Replacements in a minibinder against a Halomonas HTH domain protein

The target was an HTH domain protein from Halomonas, possibly a single domain of it.

Target sequence: MSTASHTCDTDPSDPPPRRCPDLDVRDLEQRTRLMRIITRLIAISDLGSRDIARRAGLPMQKISDLLAGRLEQLTLDELRTLRRTIDPEFTAS

Starting minibinder: MNDVQKIEKIMKKFKFMSKQFQKNIKKLLKKSSPKNREILIKIFEPLVDEDQEIVKIFEEYKEKIKKGGKKFDIKKLKKILLKPLENL

Predicted structure:
Amino acid sequence: MSTASHTCDTDPSDPPPRRCPDLDVRDLEQRTRLMRIITRLIAISDLGSRDIARRAGLPMQKISDLLAGRLEQLTLDELRTLRRTIDPEFTAS
Amino acid sequence: MNDVQKIEKIMKKFKFMSKQFQKNIKKLLKKSSPKNREILIKIFEPLVDEDQEIVKIFEEYKEKIKKGGKKFDIKKLKKILLKPLENL
């Protein structure tokens, strides 16, 4: 018996959300908040950028993008992974 | 590494991020519509202020260590640095 839930891409005919920056504002707010938390956790940790990238399973370029504030280069999922990796207590409590 | 050096290492991470962060935020604001610009300013303005405030906290802590009154207490410093994020 197959247990794979098929979460279809539900509607390929949907136009993408507006191409203008308006749709990016909410996403950027969430990314900015996460980047802010993550950069503080990195600064307080004894971990170097290489160690952080290794633990998160992300390329070093993503850590460089984070530190440079290049919000468009990191997804929400990547930021959530970084937060979880650097401070597991935030996810466990 | 002595306590002052530990603080300086941490501060480099904050200073570097703040400088680059501000530059990229300014680019985003210039590209945004006036309505979106207002929203983004409210999101980003506290981040810029917090970065500068955090640098001041590190400098004050470092001075107190240099004058011999304090030891480096990473747990207390973490608490001070993370407190503004609790109000988000």
């Amino acid at each position: 018996m197959s247990t794979a839930s098929h979460t279809c891409d539900t509607d390929p005919s949907d136009p993408p959300p507006r191409r203008c920056p308006d749709l990016d504002v909410r996403d950027l707010e969430q990314r900015t908040r996460l980047m802010r938390i993550i950069t503080r956790l990195i600064a307080i940790s004894d971990l170097g950028s290489r160690d952080i990238a290794r633990r998160a399973g992300l390329p070093m370029q993503k850590i460089s993008d984070l530190l440079a504030g290049r919000l468009e280069q990191l997804t929400l999922d990547e930021l959530r992974t970084l937060r979880r990796t650097i401070d597991p207590e935030f996810t466990a409590s | 590494m002595n306590d002052v050096q530990k603080i300086e290492k941490i501060m480099k991470k904050f200073k570097f991020m703040s400088k680059q962060f501000q530059k990229n935020i300014k680019k985003l604001l210039k590209k945004s519509s006036p309505k979106n610009r207002e929203i983004l300013i409210k999101i980003f303005e506290p981040l810029v202020d917090e970065d500068q405030e955090i640098v001041k906290i590190f400098e004050e802590y470092k001075e107190k260590i240099k004058k011999g009154g304090k030891k480096f207490d990473i747990k207390k410093l973490k608490k001070i640095l993370l407190k503004p994020l609790e109000n988000l």

All structures and binding outcomes described here came from computation, and none was measured.

1. The first candidate combined p.Phe14Leu and p.Gln20Val in binder helix 1. The starting design, the first incumbent, could not be placed reliably on the target, so neither residue had known partners. The variant's predicted grip was looser than before. It too lacked a dependable pose, leaving the loss unexplained.

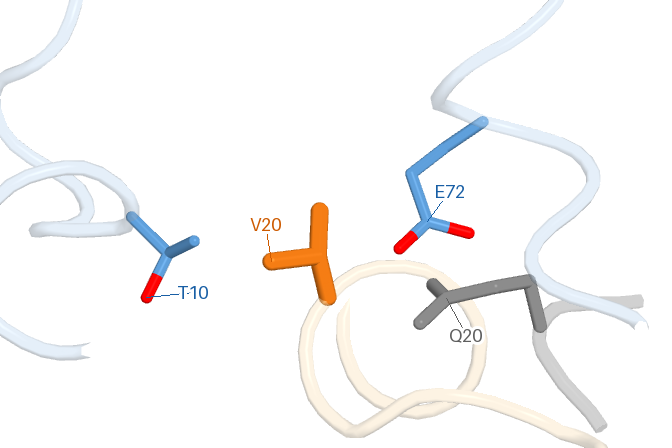
The p.Gln20Val site with target Thr10 and Glu72, the old binder overlaid on the new pose (old side chain gray, new orange, target residues blue). Each close-up shows one of several predicted models, with close polar atoms joined by dashes; the discussion ignores those that don't recur across predictions.

2. The replacements p.Asn36Ser and p.Glu50Lys altered binder helix 2, again at positions without assignable contacts. The computed outcome was a loss of binding. One shortened a polar side chain and the other reversed a charge, but the placement remained too uncertain to implicate either.

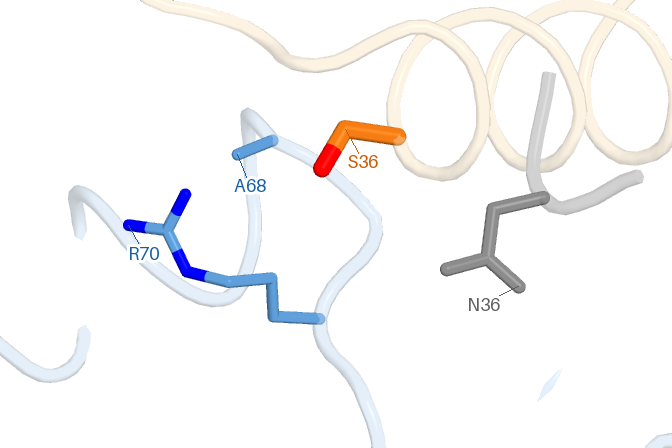
The p.Asn36Ser site with target Ala68 and Arg70, the old binder overlaid on the new pose.

3. This candidate paired p.Ile25Phe in helix 1 with p.Leu85Tyr in the binder's terminal loop, neither old residue having established partners. It was predicted to engage the target far more tightly than the incumbent and took its place. A defined pose emerged: Phe25 met target Leu71, while Tyr85 lay against target Arg33, Arg36, Ile37 and Arg40 and hydrogen-bonded to Arg36. Tyrosine plausibly suited this patch because its ring can rest on arginine side chains while its hydroxyl remains available for bonding. The credit belonged to the pair.

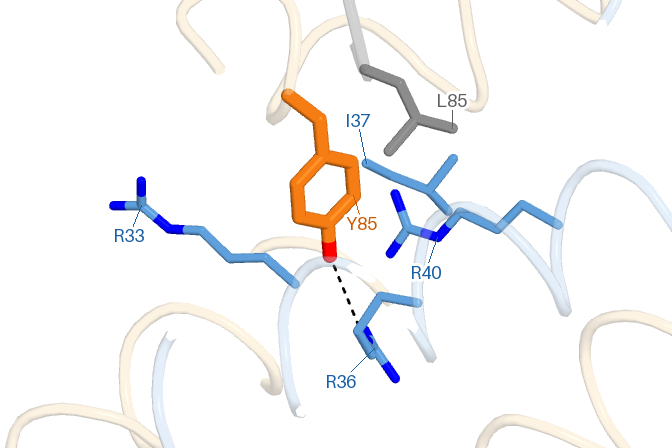
The p.Leu85Tyr site with target Arg33, Arg36, Ile37 and Arg40.

4. The replacement p.Ile74Lys changed a helix 3 residue that had rested on target Ile44. The resulting binder was predicted to stick far worse than the incumbent. No reliable pose survived, probably because a flexible, charged side chain was a poor substitute in a hydrophobic contact between isoleucines.

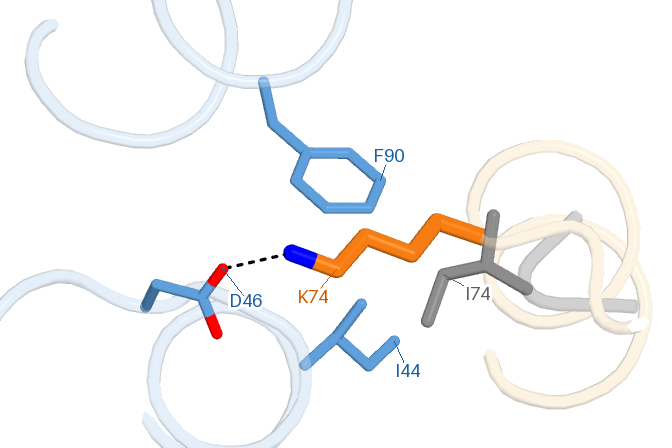
The p.Ile74Lys site with target Ile44, Asp46 and Phe90.

5. In helix 2, p.Glu50Asn replaced a glutamate that had formed salt bridges with target Arg36 and Arg40. As a result, predicted affinity fell sharply. The binder's placement became uncertain. Asparagine, shorter and neutral, presumably lacked the reach and charge to hold these arginines.

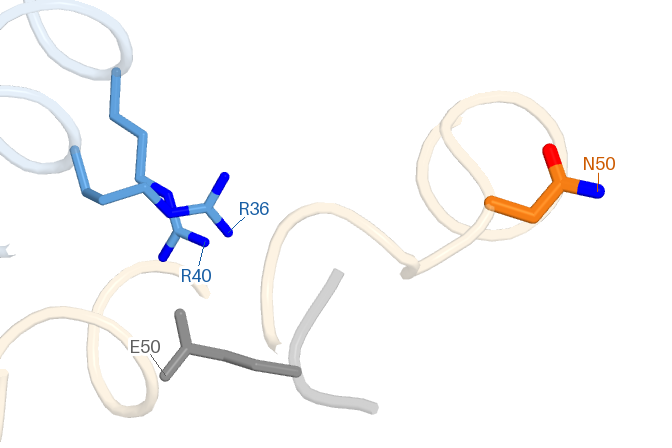
The p.Glu50Asn site with target Arg36 and Arg40, the variant overlaid on the earlier pose.

6. Next came p.Lys13Ile and p.Lys78Leu. Lys13, in helix 1, had touched target Ala43 and hydrogen-bonded to the backbone of Ile42, Ala43 and Ser45. Lys78, in helix 3, had lain along target Leu41 and Ile44 and bonded to the backbone of Pro88. The prediction: a much worse binder. The pose was no longer dependable. Both replacements kept hydrocarbon but removed an amino group able to bond with backbone carbonyls, and either might have been responsible.

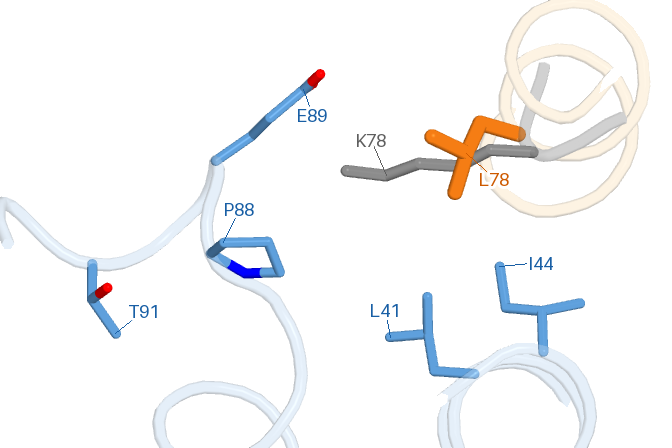
The p.Lys78Leu site with target Leu41, Ile44, Pro88, Glu89 and Thr91.

7. With p.Ile74Pro, the binder's partner for target Ile44 changed again. The variant's modelled grip was looser than the incumbent's. Pro74 kept no consistent contact, and salt bridges disappeared between binder Lys9 and target Asp46 and between binder Glu50 and target Arg36. Proline may have disturbed helix 3, but together with the lysine result it suggested a need for a substantial hydrophobic side chain here.

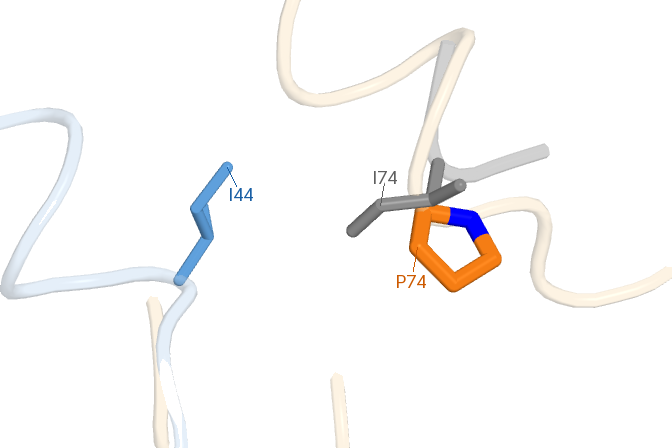
The p.Ile74Pro site with target Ile44.

8. This candidate carried p.Asn24Gln and p.Leu88Gln. Asn24, in helix 1, had bonded to the backbone of target Ala68 and touched Arg70; the terminal Leu88 had leaned on target Arg33 and Ile37. The predicted outcome was a large loss of binding. No trustworthy pose remained. A longer amide may have overshot its backbone partner, or a polar terminus may have weakened the packing.

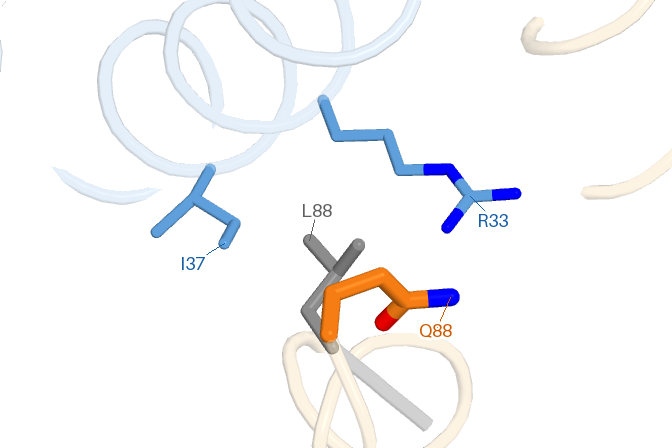
The p.Leu88Gln site with target Arg33 and Ile37.

9. The replacement p.Phe21Ser removed a helix 1 ring that had nestled among target Thr32, Arg36, Gly69 and Leu71. The candidate was computed to engage the target far less tightly than the incumbent. It could not be placed with confidence, probably because the small, polar serine left that space unfilled.

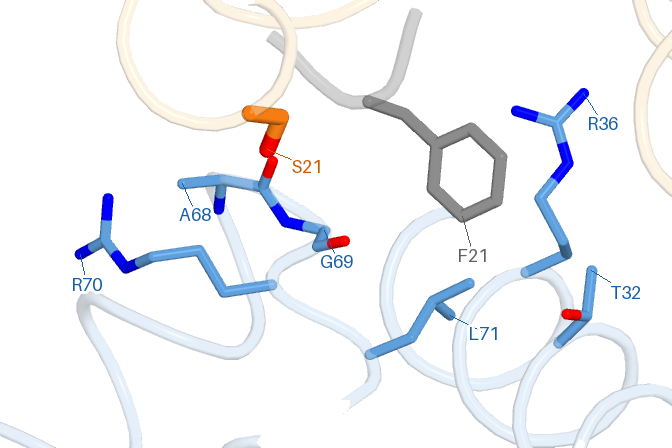
The p.Phe21Ser site with target Thr32, Arg36, Gly69 and Leu71, the variant overlaid on the earlier pose.

10. In helix 2, p.Ile39Thr and p.Leu47Phe changed residues that had touched target Val25 and Arg36, respectively. This binder was expected to stick much worse than the incumbent. Its pose was unresolved. Threonine offered less hydrophobic surface and phenylalanine may have crowded the arginine, but their effects could not be separated.

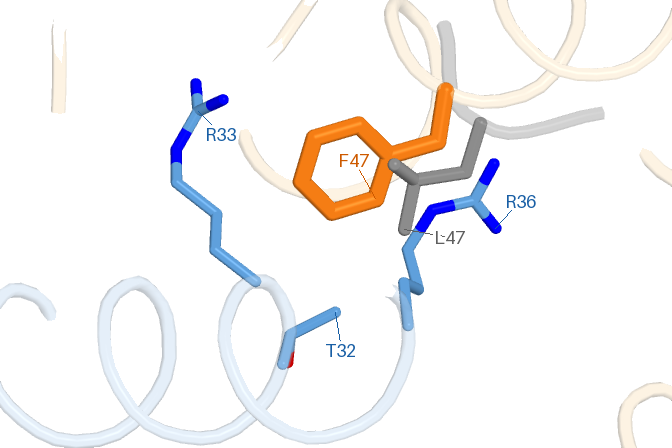
The p.Leu47Phe site with target Thr32, Arg33 and Arg36.

11. The pair p.Lys13Arg and p.Asn24Ser revisited helix 1, where Lys13 had bonded to the target backbone at Ile42, Ala43 and Ser45, and Asn24 at Ala68. Computed affinity dropped steeply. The model gave no firm placement. Both new side chains could still donate hydrogen bonds, so length and geometry may have mattered at one or both sites.

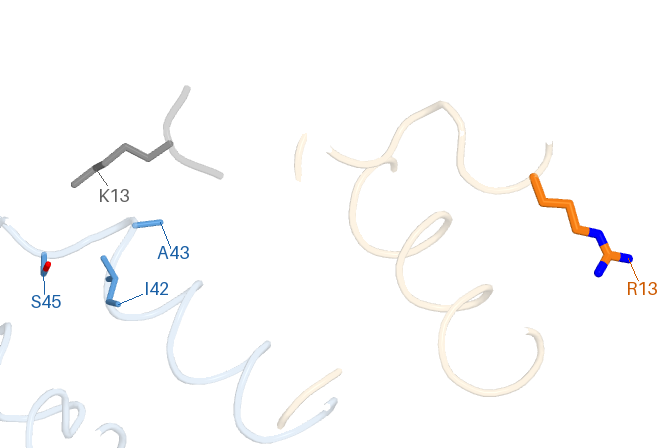
The p.Lys13Arg site with target Ile42, Ala43 and Ser45, the variant overlaid on the earlier pose.

12. The replacement p.Leu28Lys changed a helix 1 leucine that had met the target's own Leu28. The prediction: a far worse binder. The pose shifted and Lys28 touched target Leu23. Binder Phe16 gained contact with target Thr32 and Arg36, and binder Met17 with Leu71, but binder Lys9, Ile10 and Lys13 lost interactions with target Asp46, Ile44 and Ala43, respectively. A charge at a hydrophobic contact probably favored this poorer arrangement.

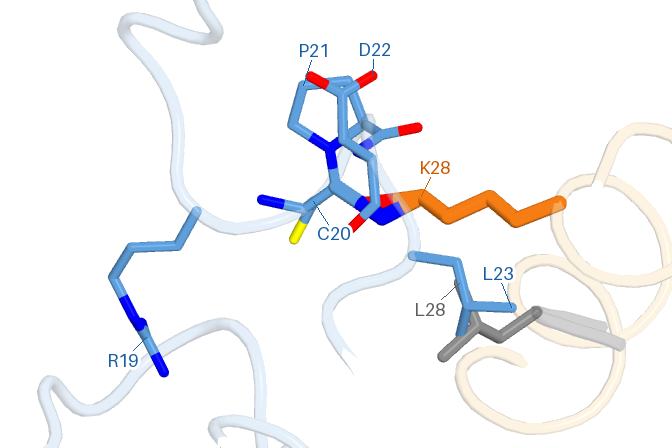
The p.Leu28Lys site with target Pro21, Asp22 and Leu23, the old binder overlaid on the new pose.

13. This candidate joined p.Phe25Met to p.Pro84Asp. Phe25 had rested on target Leu71, whereas Pro84, in the terminal loop, had only grazed target Arg40. The variant's predicted grip was much looser than before. In a shifted pose, Met25 met target Leu28 and Asp84 merely brushed target Arg33. Binder Lys9, Met17 and Phe21 lost contact with target Asp46, Ile42 and Arg36, respectively. Losing either the aromatic ring or the proline's rigidity could have unsettled the fit.

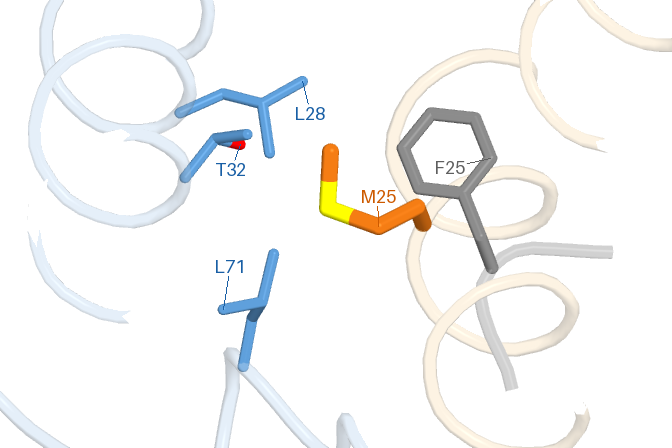
The p.Phe25Met site with target Leu28, Thr32 and Leu71.

14. The replacement p.Met17Gln accompanied the reversion p.Tyr85Leu. Met17, in helix 1, had touched target Thr39, Ile42, Ala43 and Leu67; Tyr85 had covered the target's arginine patch. The modelled outcome was a loss of binding. The binder moved, and Gln17 bonded backbone to backbone with target Leu67. Leu85 still touched target Arg36, Ile37 and Arg40, with a backbone hydrogen bond to Arg33, but lacked tyrosine's bond to Arg36. Binder Phe14 gained target Thr39 and Ala43, while Lys13 left Ala43 and took over from Lys9 at target Asp46. Either replacement might have accounted for the decline.

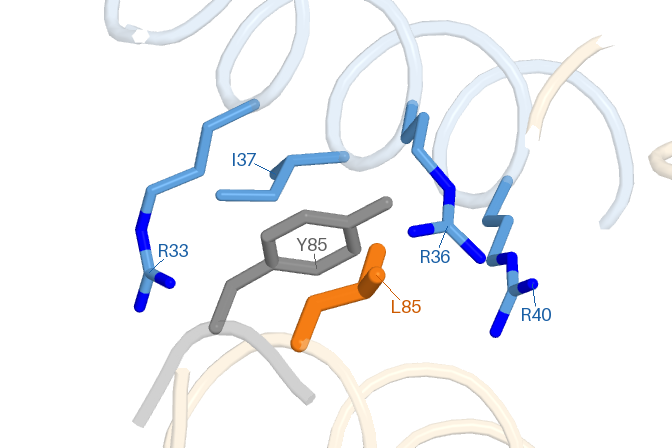
The p.Tyr85Leu site with target Arg33, Arg36, Ile37 and Arg40.

15. In helix 2, p.Leu40Trp enlarged a residue that had contacted target Leu28. The candidate was predicted to engage the target far less tightly than the incumbent. No convincing pose was found, suggesting that the indole was too bulky for a space that accommodated leucine.

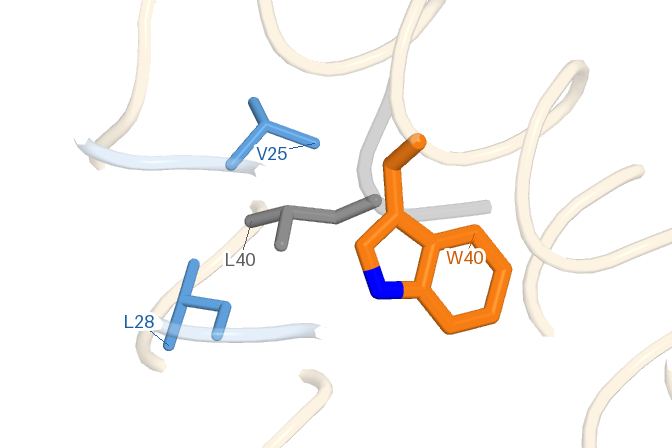
The p.Leu40Trp site with target Val25 and Leu28.

16. The replacement p.Met17Asn changed the methionine that had touched target Thr39, Ile42, Ala43 and Leu67. This binder was predicted to stick better than the incumbent and succeeded it. Asn17 lay against target Thr39 and hydrogen-bonded to its backbone. As the pose shifted, binder Phe44 gained contact with target Leu28, Leu82 reached target Leu41, and Leu47 formed a backbone hydrogen bond to target Arg36. Binder Lys13 lost its bond to target Ala43, and Phe21 and Phe25 parted from target Gly69 and Leu71, respectively. The short amide probably let helices 2 and 3 settle more favorably; the longer glutamine had never been tested alone.

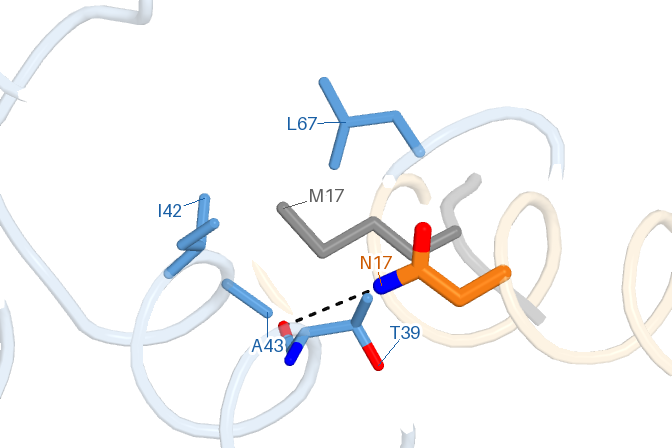
The p.Met17Asn site with target Thr39, Ile42, Ala43 and Leu67.

The best design carried p.Met17Asn, p.Ile25Phe and p.Leu85Tyr. It had a confidently modelled interface and was predicted to bind far better than the starting design.

Final minibinder: MNDVQKIEKIMKKFKFNSKQFQKNFKKLLKKSSPKNREILIKIFEPLVDEDQEIVKIFEEYKEKIKKGGKKFDIKKLKKILLKPYENL

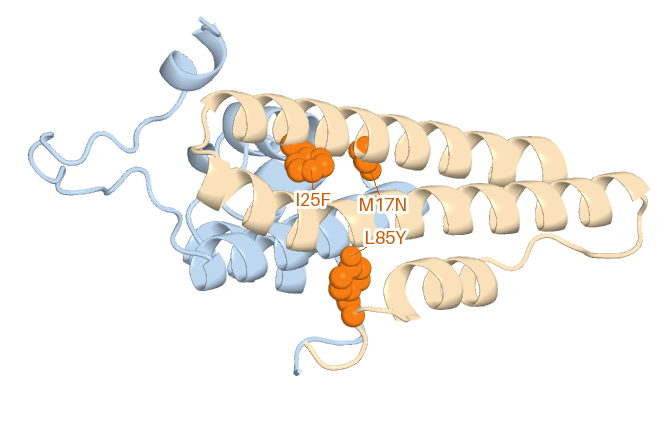
The final complex, with the target pale blue, the binder pale orange and side chains differing from the start as orange spheres.

The predictions favored a binder that met target Arg36 and Arg40 with both charge and packing. Binder Glu50 and Asp51 supplied the carboxylates, while Phe14, Phe21, Leu47, Leu81 and Tyr85 lay against one or both arginines. Single replacements supported an acid at binder position 50, a large nonpolar side chain at 21, and aliphatic residues at 28, 40 and 74, although Leu28 was not among the final contacts. Binder Ile10, Ile74 and Lys78 covered target Ile44, and Leu82 met target Ile37 and Leu41.

Exposed target backbone appeared to suit short amides, with binder Asn17 at Thr39 and Asn24 at Ala68 and Gly69. Support for Asn24, Tyr85 and the lysines at 13 and 78 came only from paired replacements, as did that for Phe25, which ended without a direct contact. The predictions argued against neutralizing binder position 50, reducing 21 to serine, placing lysine at 28 or 74, introducing proline at 74, or enlarging 40 to tryptophan.